Designing an antibody Fv against a LysM domain-containing protein

How does an antibody grip a surface with no aromatic side chains to stack against? This site, on a LysM domain-containing protein from Bacillaceae, is built mostly of loops and helices in which aliphatic groups lie among polar and charged ones. A binder has to cover the greasy parts while compensating for the water it strips from the rest. Every structure and binding outcome here comes from calculation, not experiment.

Target sequence: MKKWLLVCIAVLVGYIAYRDLTTGTLPASSEPLIAEEGISSPTYKTVKIKAGDTLLSIAEREQQGPLPVPIETLIRDFEKLNPGTKATALQIGKVYKIPTYKK

Starting Fv: VH: QVQLVQSGPEVKKPGTSMKISCKASGFDFSEGSIQWVRQARGQRLEWIGWINPEDGETNYAQKFQERVTITRDMSTSTAYMELSSLRSEDTAVYYCAAYVGYFNVAAYWGQGTLVTVSS VL: DIQMTQSPSSLSASVGDRVTITCRASQSIYGFLNWYQQKPGRAPKLLIYAADNLESGVPSRFSGSGSGTDFTLTISSLQPEDFATYYCQQNLIPPQTFGQGTKLEIK

Computed backbone of the complex, before any changes:
């Protein structure tokens, strides 16, 4: 129902206004991009890993362009999408979720 | 057992081309990737490029971009590296290496192929 | 291209010594760093991948550490078969460049 939508909006507006106080720098920083809009289903593509390439080059290929985020963010997001996996020690032939970013 | 066997030594004149083969066995060739590296006497290892055998995708170091071609033949599980317009500075041992098991890890190496470029 | 600088260029040591070889990258490579051993006339042999992971079949006296730009290969008790040249390699961004090598010799 529309009432629940209004309640959710009011809560979000209150939260955002509280964060905008002079004590909170607006985190226009990478962490809460509106693309995350809270619950973040981070955008990704499922990719079978091939040897010889780098995580960065795979991510840029799936992004179809340069990444709009630092590689540290790519590594962190990759490991979040693939629990128990280190970005530096992936297995060739396995399928992983590769982050993609809008920009 | 993973094995990479390279073609034998070559002696070439400047201005010609050379082509080295690297036959792979002991793993699914479509799941590995082959890199090529060279080493002149007393020099560091120098990365040339790589190929993904499944789709033939390549990446070359800029230094070699205009002269190198890396290919593969899936029916024989063999990678090839051709270097054109040879110079005396291209005299080196050329290695192929396979990335098998872990991402970006060249765990298996061919025996090396000496290419000598002299007039 | 990412430049890889090893130190020292050569090193003399005795059997049983603890040996440390360093590798510095010209920019952060996080943990995308491999170590290789090469003996004369032989192909390189992978020792360490992803900065600190020991390759299968490599003796436990070898270890790797570091992240970012500074990395270390350590041999805890040198054996006669360890006299060789050691190379680091970054594998974050092509070209996947190597260090200039560290030659380890018998003292």
């Amino acid at each position: 129902m529309k009432k629940w939508l209004l309640v959710c909006i009011a809560v979000l507006v209150g939260y955002i206004a509280y964060r905008d106080l002079t004590t909170g720098t607006l985190p226009a920083s990478s962490e809460p991009l509106i693309a995350e809009e809270g619950i973040s289903s981070p955008t990704y593509k499922t990719v079978k890993i091939k040897a010889g390439d780098t995580l960065l080059s795979i991510a840029e290929r799936e992004q179809q362009g340069p990444l709009p985020v630092p590689i540290e963010t790519l590594i962190r997001d990759f490991e979040k999408l693939n629990p128990g996996t280190k970005a530096t020690a992936l297995q060739i032939g396995k399928v992983y979720k590769i982050p993609t970013y809008k920009k | 057992q993973v094995q990479l066997v390279q073609s034998g030594p070559e002696v070439k004149k400047p201005g010609t081309s050379m082509k080295i083969s690297c036959k792979a066995s002991g793993f699914d060739f479509s799941e590995g990737s082959i890199q090529w590296v060279r080493q002149a006497r007393g020099q560091r290892l120098e990365w040339i490029g790589w190929i993904n055998p499944e789709d033939g995708e390549t990446n070359y170091a800029q230094k070699f971009q205009e002269r190198v071609t890396i290919t593969r033949d899936m029916s024989t599980s063999t990678a090839y590296m051709e270097l054109s317009s040879l110079r005396s500075e291209d005299t080196a041992v050329y290695y192929c290496a396979a990335y098998v098991g872990y991402f970006n890890v060249a765990a298996y190496w061919g025996q090396g192929t000496l290419v000598t470029v002299s007039s | 291209d990412i430049q890889m600088t090893q130190s020292p260029s050569s090193l003399s040591a005795s059997v049983g010594d603890r040996v440390t070889i360093t590798c510095r990258a010209s920019q952060s490579i996080y943990g995308f760093l491999n170590w290789y051993q090469q003996k004369p006339g032989r192909a390189p042999k992978l020792l360490i991948y992803a900065a600190d992971n020991l390759e299968s079949g490599v003796p436990s006296r070898f270890s790797g550490s570091g992240s970012g730009t500074d990395f270390t290969l350590t041999i805890s008790s040198l054996q006669p078969e360890d006299f060789a040249t050691y190379y680091c390699q970054q594998n974050l961004i092509p070209p996947q460049t190597f260090g200039q090598g560290t030659k380890l010799e018998i003292k």

Binder residues are marked VH or VL, and numbering runs sequentially along each chain instead of following an antibody scheme. Each design is made from, and compared with, the best so far, called the incumbent.

The first design makes the edit VL L92H in CDR-L3. The starting Fv has no reliable placement on the target, so the leucine has no assignable partners. Computed binding goes down, and the start remains the incumbent. The histidine variant cannot be placed reliably either, leaving no contacts to explain the difference.

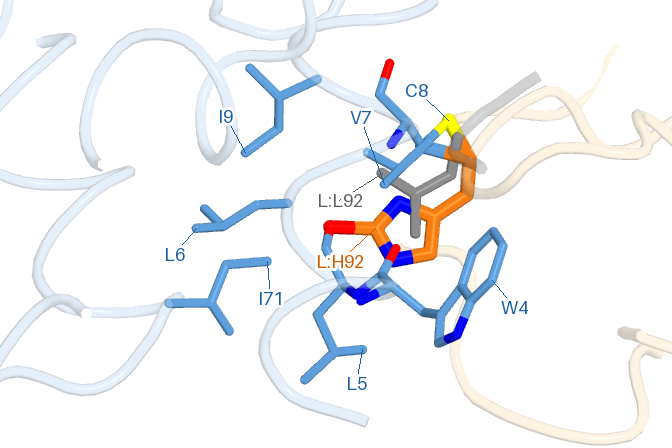
VL L92H with the old binder laid onto the new pose, showing the old side chain in gray, the new one in orange, and target W4 through I9 and I71 in blue. Each close-up shows one of several predicted models, with close polar atoms joined by dashes; the text follows the consensus of the predictions, so the two can differ.

VH Y99L replaces a CDR-H3 tyrosine, whose contacts are likewise uncertain, with a smaller aliphatic residue. The modelled interaction gets stronger, and this design becomes the incumbent. The Fv now has a defined pose, with VH L99 grazing target A51 and I92. Such light contact suggests that removing the bulky ring may matter more than anything leucine adds.

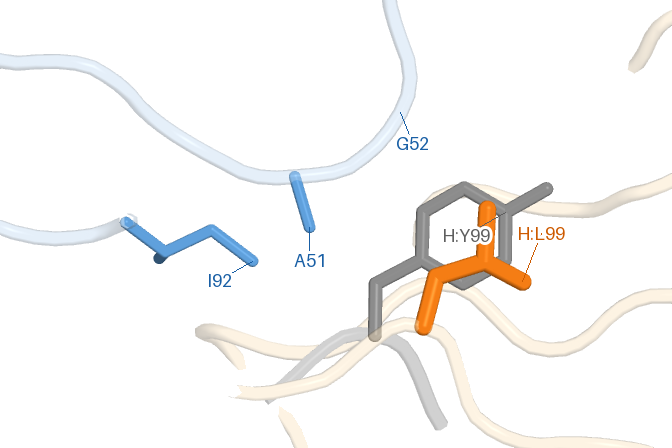
VH Y99L with target A51, G52 and I92.

The next design combines VH E31W in CDR-H1 with VH W50N in CDR-H2. The glutamate brushes target A51 and I92, while the tryptophan lies against target G52. The pair is strongly disfavored by the calculation and is dropped. No dependable pose remains. Glycine leaves its backbone open to a flat ring, so losing that cover could be costly, but the effects of the two edits cannot be separated.

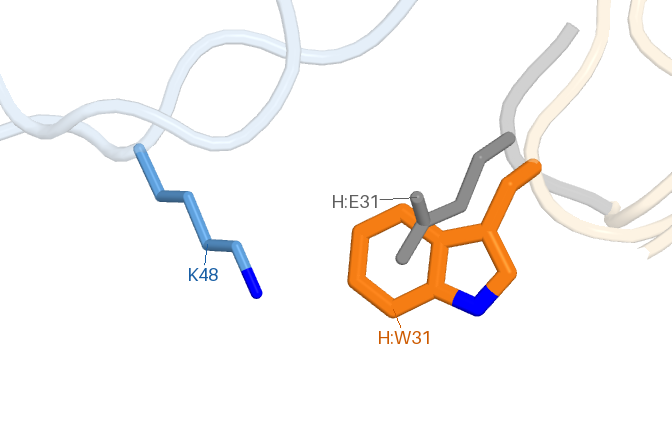
VH E31W near target K48, with the variant laid onto the earlier design's pose.

VH Y102F removes the hydroxyl from a CDR-H3 tyrosine that rests on target Q91. This design is expected to be a much weaker binder, so tyrosine stays. The variant has no settled position on the target. The hydroxyl appears to matter, although the incumbent's contacts show no hydrogen bond that would explain why.

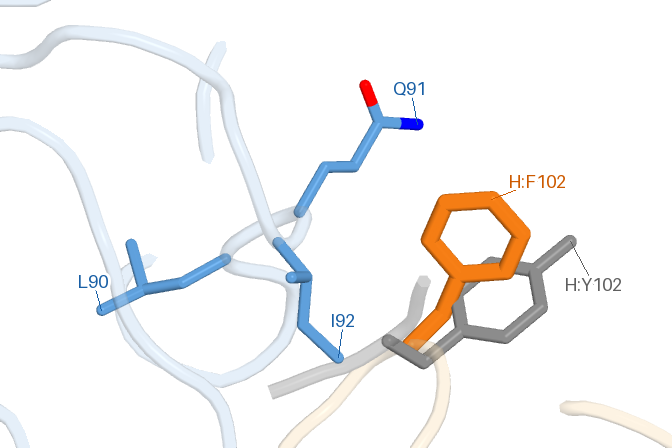
VH Y102F with target L90, Q91 and I92.

VH G101K in CDR-H3 is paired with VL P94R in CDR-L3. The glycine forms a backbone-to-backbone hydrogen bond with target I92, and the proline just reaches target T54. Computed binding goes up sharply, and both edits are carried forward. VL R94 hydrogen-bonds to the backbone of target G52, while VH K101 only skims I92. VH S33 trades packing on target A51 for a hydrogen bond to its backbone, and VH L99 settles against G52. Meanwhile, VH Y102 loses its packing on target Q91, and VH F103 its backbone bond with L90. Arginine's long reach and hydrogen-bond donors plausibly suit this loop, though neither edit is tested alone.

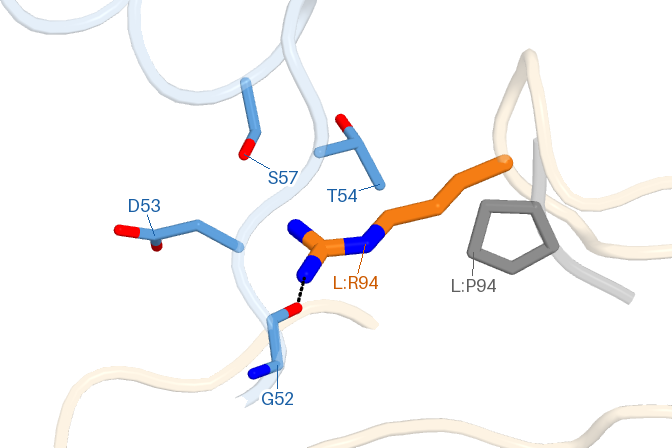
VL P94R with target G52, D53, T54 and S57.

In CDR-L1, VL G31H puts a ring where glycine makes only glancing contact with target T88. The design underperforms in silico by a wide margin, and glycine is retained. The histidine does pack against T88, so added contact is not enough. It may crowd the interface, or the loop may need glycine's conformational freedom.

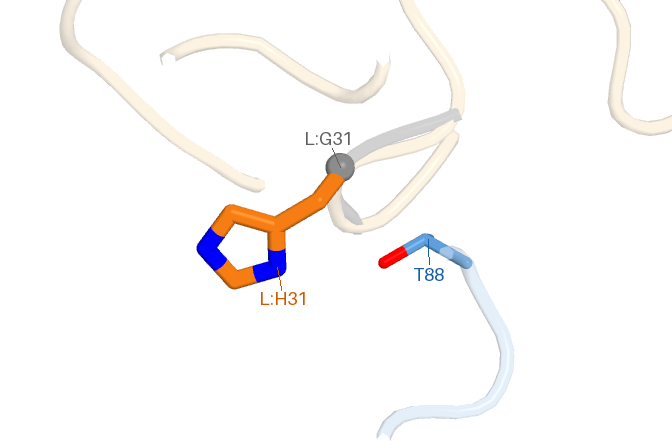
VL G31H beside target T88.

VH Y102S shortens a side chain that, in the present incumbent, merely brushes target I92. The modelled interaction gets weaker, and the edit is set aside. Serine makes faint contact with target L90 and I92. VH S33 gains packing on target A51, but VH L99 loses its packing on G52 and VH F103 on I58. The tyrosine may therefore help position the rest of CDR-H3.

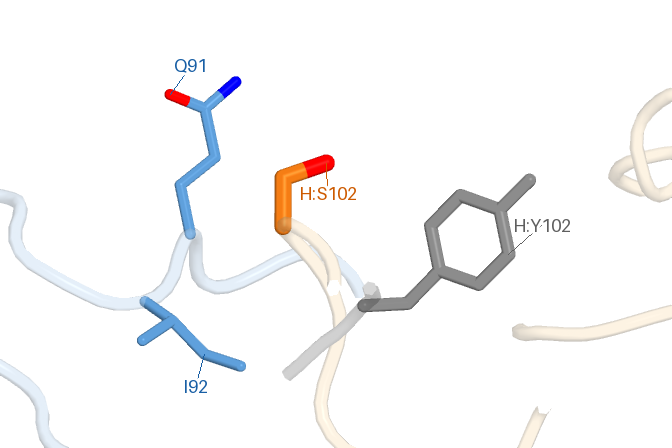
VH Y102S with target Q91 and I92, the old binder laid onto the new pose.

VH S33F changes the CDR-H1 serine that hydrogen-bonds to the backbone of target A51. The calculation disfavors this design, leaving the incumbent in place. Phenylalanine lies against target A51 and G52, and VL A50 picks up packing on target A89. These contacts apparently do not make up for putting a bulky nonpolar ring where a small hydroxyl meets backbone.

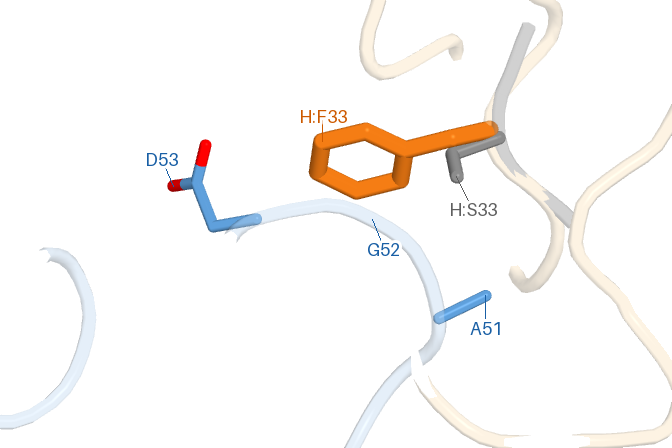
VH S33F with target A51, G52 and D53.

Another design joins VH E57Q in CDR-H2 with VH Y102E. The original glutamate has no persistent target partner, and the tyrosine lightly contacts target I92. Computed binding goes down steeply, and neither edit is kept. VH Q57 also lacks a steady partner, and VH E102 skims target L90 and I92. VH N104 gains a hydrogen bond to the backbone of target D53, but VH S33 exchanges its bond to A51 for packing. VH L99 no longer packs against target G52, nor VL L92 against I71. Losing the tyrosine is a plausible cause, given the other edits there, although VH E57Q may contribute.

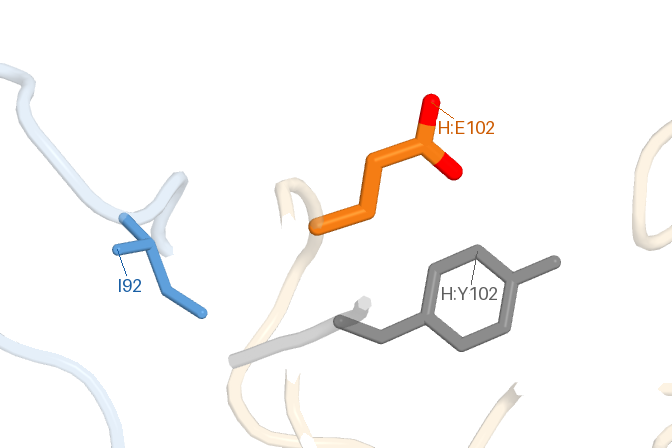
VH Y102E beside target I92.

VL L92R places a positive charge where leucine rests against target I71. The result is expected to be a far weaker binder, and leucine stays. The model no longer finds a trustworthy pose. An aliphatic partner probably suits the isoleucine better than a polar or charged one, which is also consistent with the earlier histidine result.

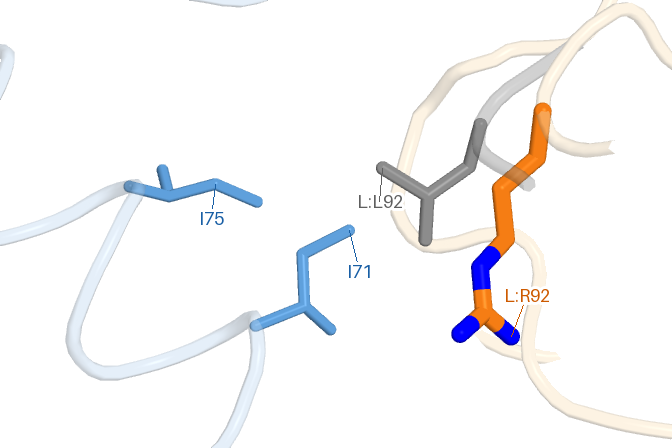
VL L92R with target I71 and I75.

VL F32L exchanges a CDR-L1 ring that covers target A87 and T88 for a branched side chain. The modelled interaction gets much weaker, so the incumbent stands. Leucine keeps the packing on T88 but loses it on A87. Hydrophobicity alone seems insufficient here, and the ring's breadth may be what spans this stretch of loop.

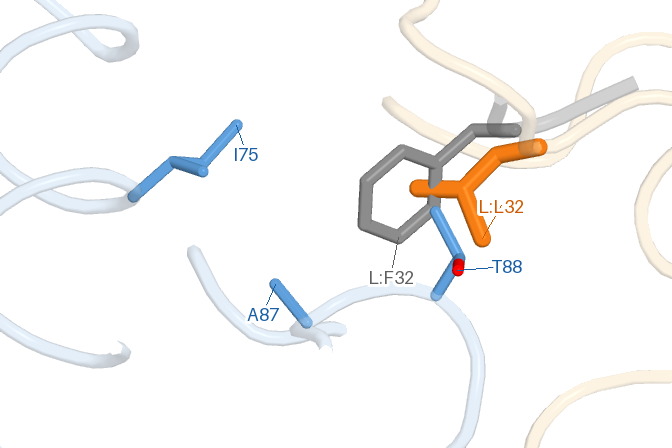
VL F32L with target I75, A87 and T88.

VH F103Y adds a hydroxyl to the CDR-H3 ring nestled among target I49, D53, T54, I58 and L90. This design greatly outperforms the incumbent in silico and replaces it. Tyrosine keeps those contacts, adds packing on target A89 and hydrogen-bonds to the backbone of A87, while its own backbone bonds with those of target G52 and L90. VH K101 gains a backbone bond with target I92, and VH E57 a salt bridge with K50. VH S33 returns from hydrogen bonding to packing on target A51, and VH L99 loses its packing on G52. The hydroxyl likely anchors the ring at a polar edge of the pocket, helping the two backbones line up.

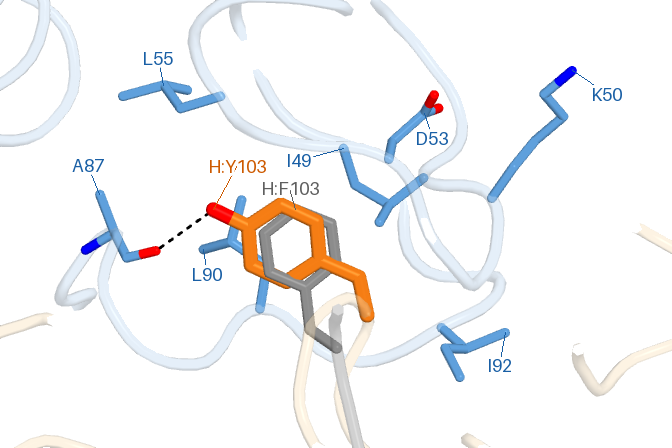
VH F103Y among target I49, K50, D53, L55, A87, L90 and I92.

VL Y30F takes the hydroxyl off a CDR-L1 tyrosine lying across target I71, E72 and I75. Computed binding is essentially unchanged, and the incumbent keeps its tyrosine. Phenylalanine still covers E72 and I75, though it no longer packs against I71. On this helix, the ring seems to do most of the work.

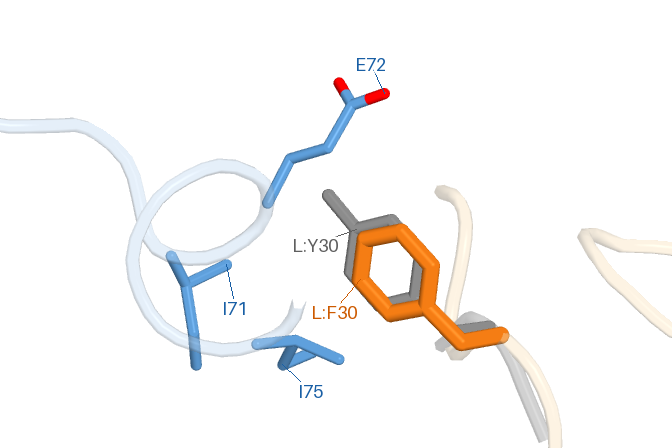
VL Y30F with target I71, E72 and I75.

VH Y103Q puts a flexible amide in place of the tyrosine that fills the pocket and bonds to the backbone of target A87. The design is heavily disfavored by the calculation and is discarded. Glutamine retains packing on target I49, D53 and L90 and the backbone bond with L90, and it bonds to the backbone of D53. Packing on target T54, I58 and A89 disappears, as do the bonds to G52 and A87. VH N104 also loses its bond to the backbone of target T88, and VH E57 comes near the like-charged target D53. Polarity apparently cannot substitute for the ring's shape.

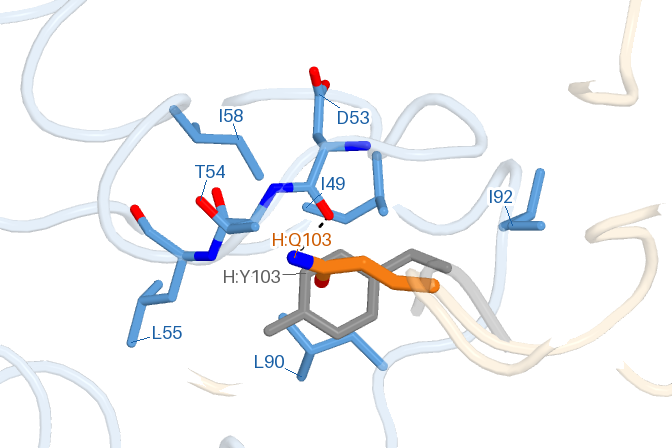
VH Y103Q among target I49, D53, T54, L55, I58, L90 and I92.

VH Y103W and VL L92S together alter the pocket tyrosine and the leucine that meets target I71. The modelled interaction gets far weaker, and both edits are left behind. Tryptophan reaches target L55 and I92 but lacks the hydrogen bonds to A87 and L90, while serine only grazes T54, L56 and I71. VH S33 and VH N104 gain contacts along target A51 to D53. However, VH K101 loses its backbone bond with target I92, and VH Y102 its packing on A89 and Q91. The larger ring may shift CDR-H3 out of register, but the missing leucine could also account for the decline.

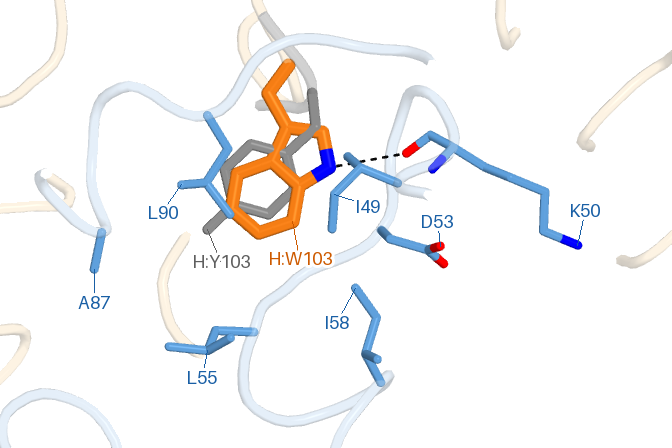
VH Y103W among target I49, K50, D53, L55, I58, A87 and L90.

VH Y103K introduces a charged chain where the tyrosine sits against target I49, I58 and L90 and bonds to the surrounding backbone. It underperforms badly in silico, and tyrosine is retained. Lysine makes only slight contact with target I92, giving up the pocket. The backbone bond with I92 passes from VH K101 to VH Y102, which loses its packing on target A89, and VH N104 switches from the backbone of T88 to those of G52 and D53. The cost of burying a charge among aliphatic residues probably drives this rearrangement.

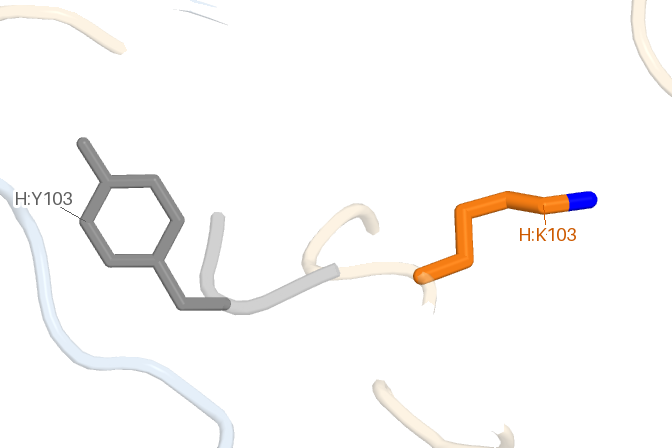
VH Y103K with the old binder laid onto the new pose and no target residue close enough to draw.

The best design overall carries VH Y99L, VH G101K, VH F103Y and VL P94R. It has a confidently modelled interface and is expected to be a much stronger binder than the start.

Final Fv: VH: QVQLVQSGPEVKKPGTSMKISCKASGFDFSEGSIQWVRQARGQRLEWIGWINPEDGETNYAQKFQERVTITRDMSTSTAYMELSSLRSEDTAVYYCAALVKYYNVAAYWGQGTLVTVSS VL: DIQMTQSPSSLSASVGDRVTITCRASQSIYGFLNWYQQKPGRAPKLLIYAADNLESGVPSRFSGSGSGTDFTLTISSLQPEDFATYYCQQNLIRPQTFGQGTKLEIK

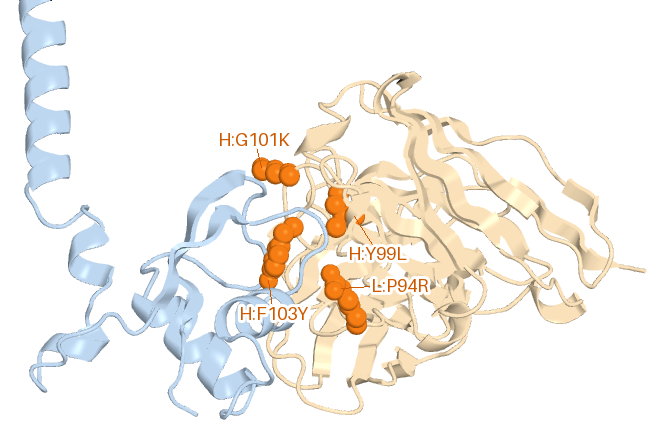
The whole final complex, with the target in pale blue, the binder in pale orange and side chains that differ from the start as orange spheres.

The predictions favor a binder that combines fitted packing with hydrogen bonds to the target's loop backbone. At the center is tyrosine at VH 103, with its ring among target I49, I58 and L90 and a bond to the backbone of A87. Around it, VH K101 and VH N104 bond to the backbone of target I92 and T88, and VH 102 does best as tyrosine, seemingly needing both ring and hydroxyl. Leucine is preferred to tyrosine at VH 99, and a small serine to phenylalanine at VH 33. VH W50 and VL R94 engage target G52, although their support comes from paired edits. The acidic VH D55 and VH E57 meet target K50, a contribution not tested in isolation.

On the VL side, the calculations favor an aliphatic leucine at 92 against target I71, a broad aromatic ring at 32, glycine at 31, and either tyrosine or phenylalanine at 30. They argue against positive charge at VH 103 or VL 92, a flexible polar replacement for the central ring, and extra bulk at VH 33 or VL 31, even when it creates new contact.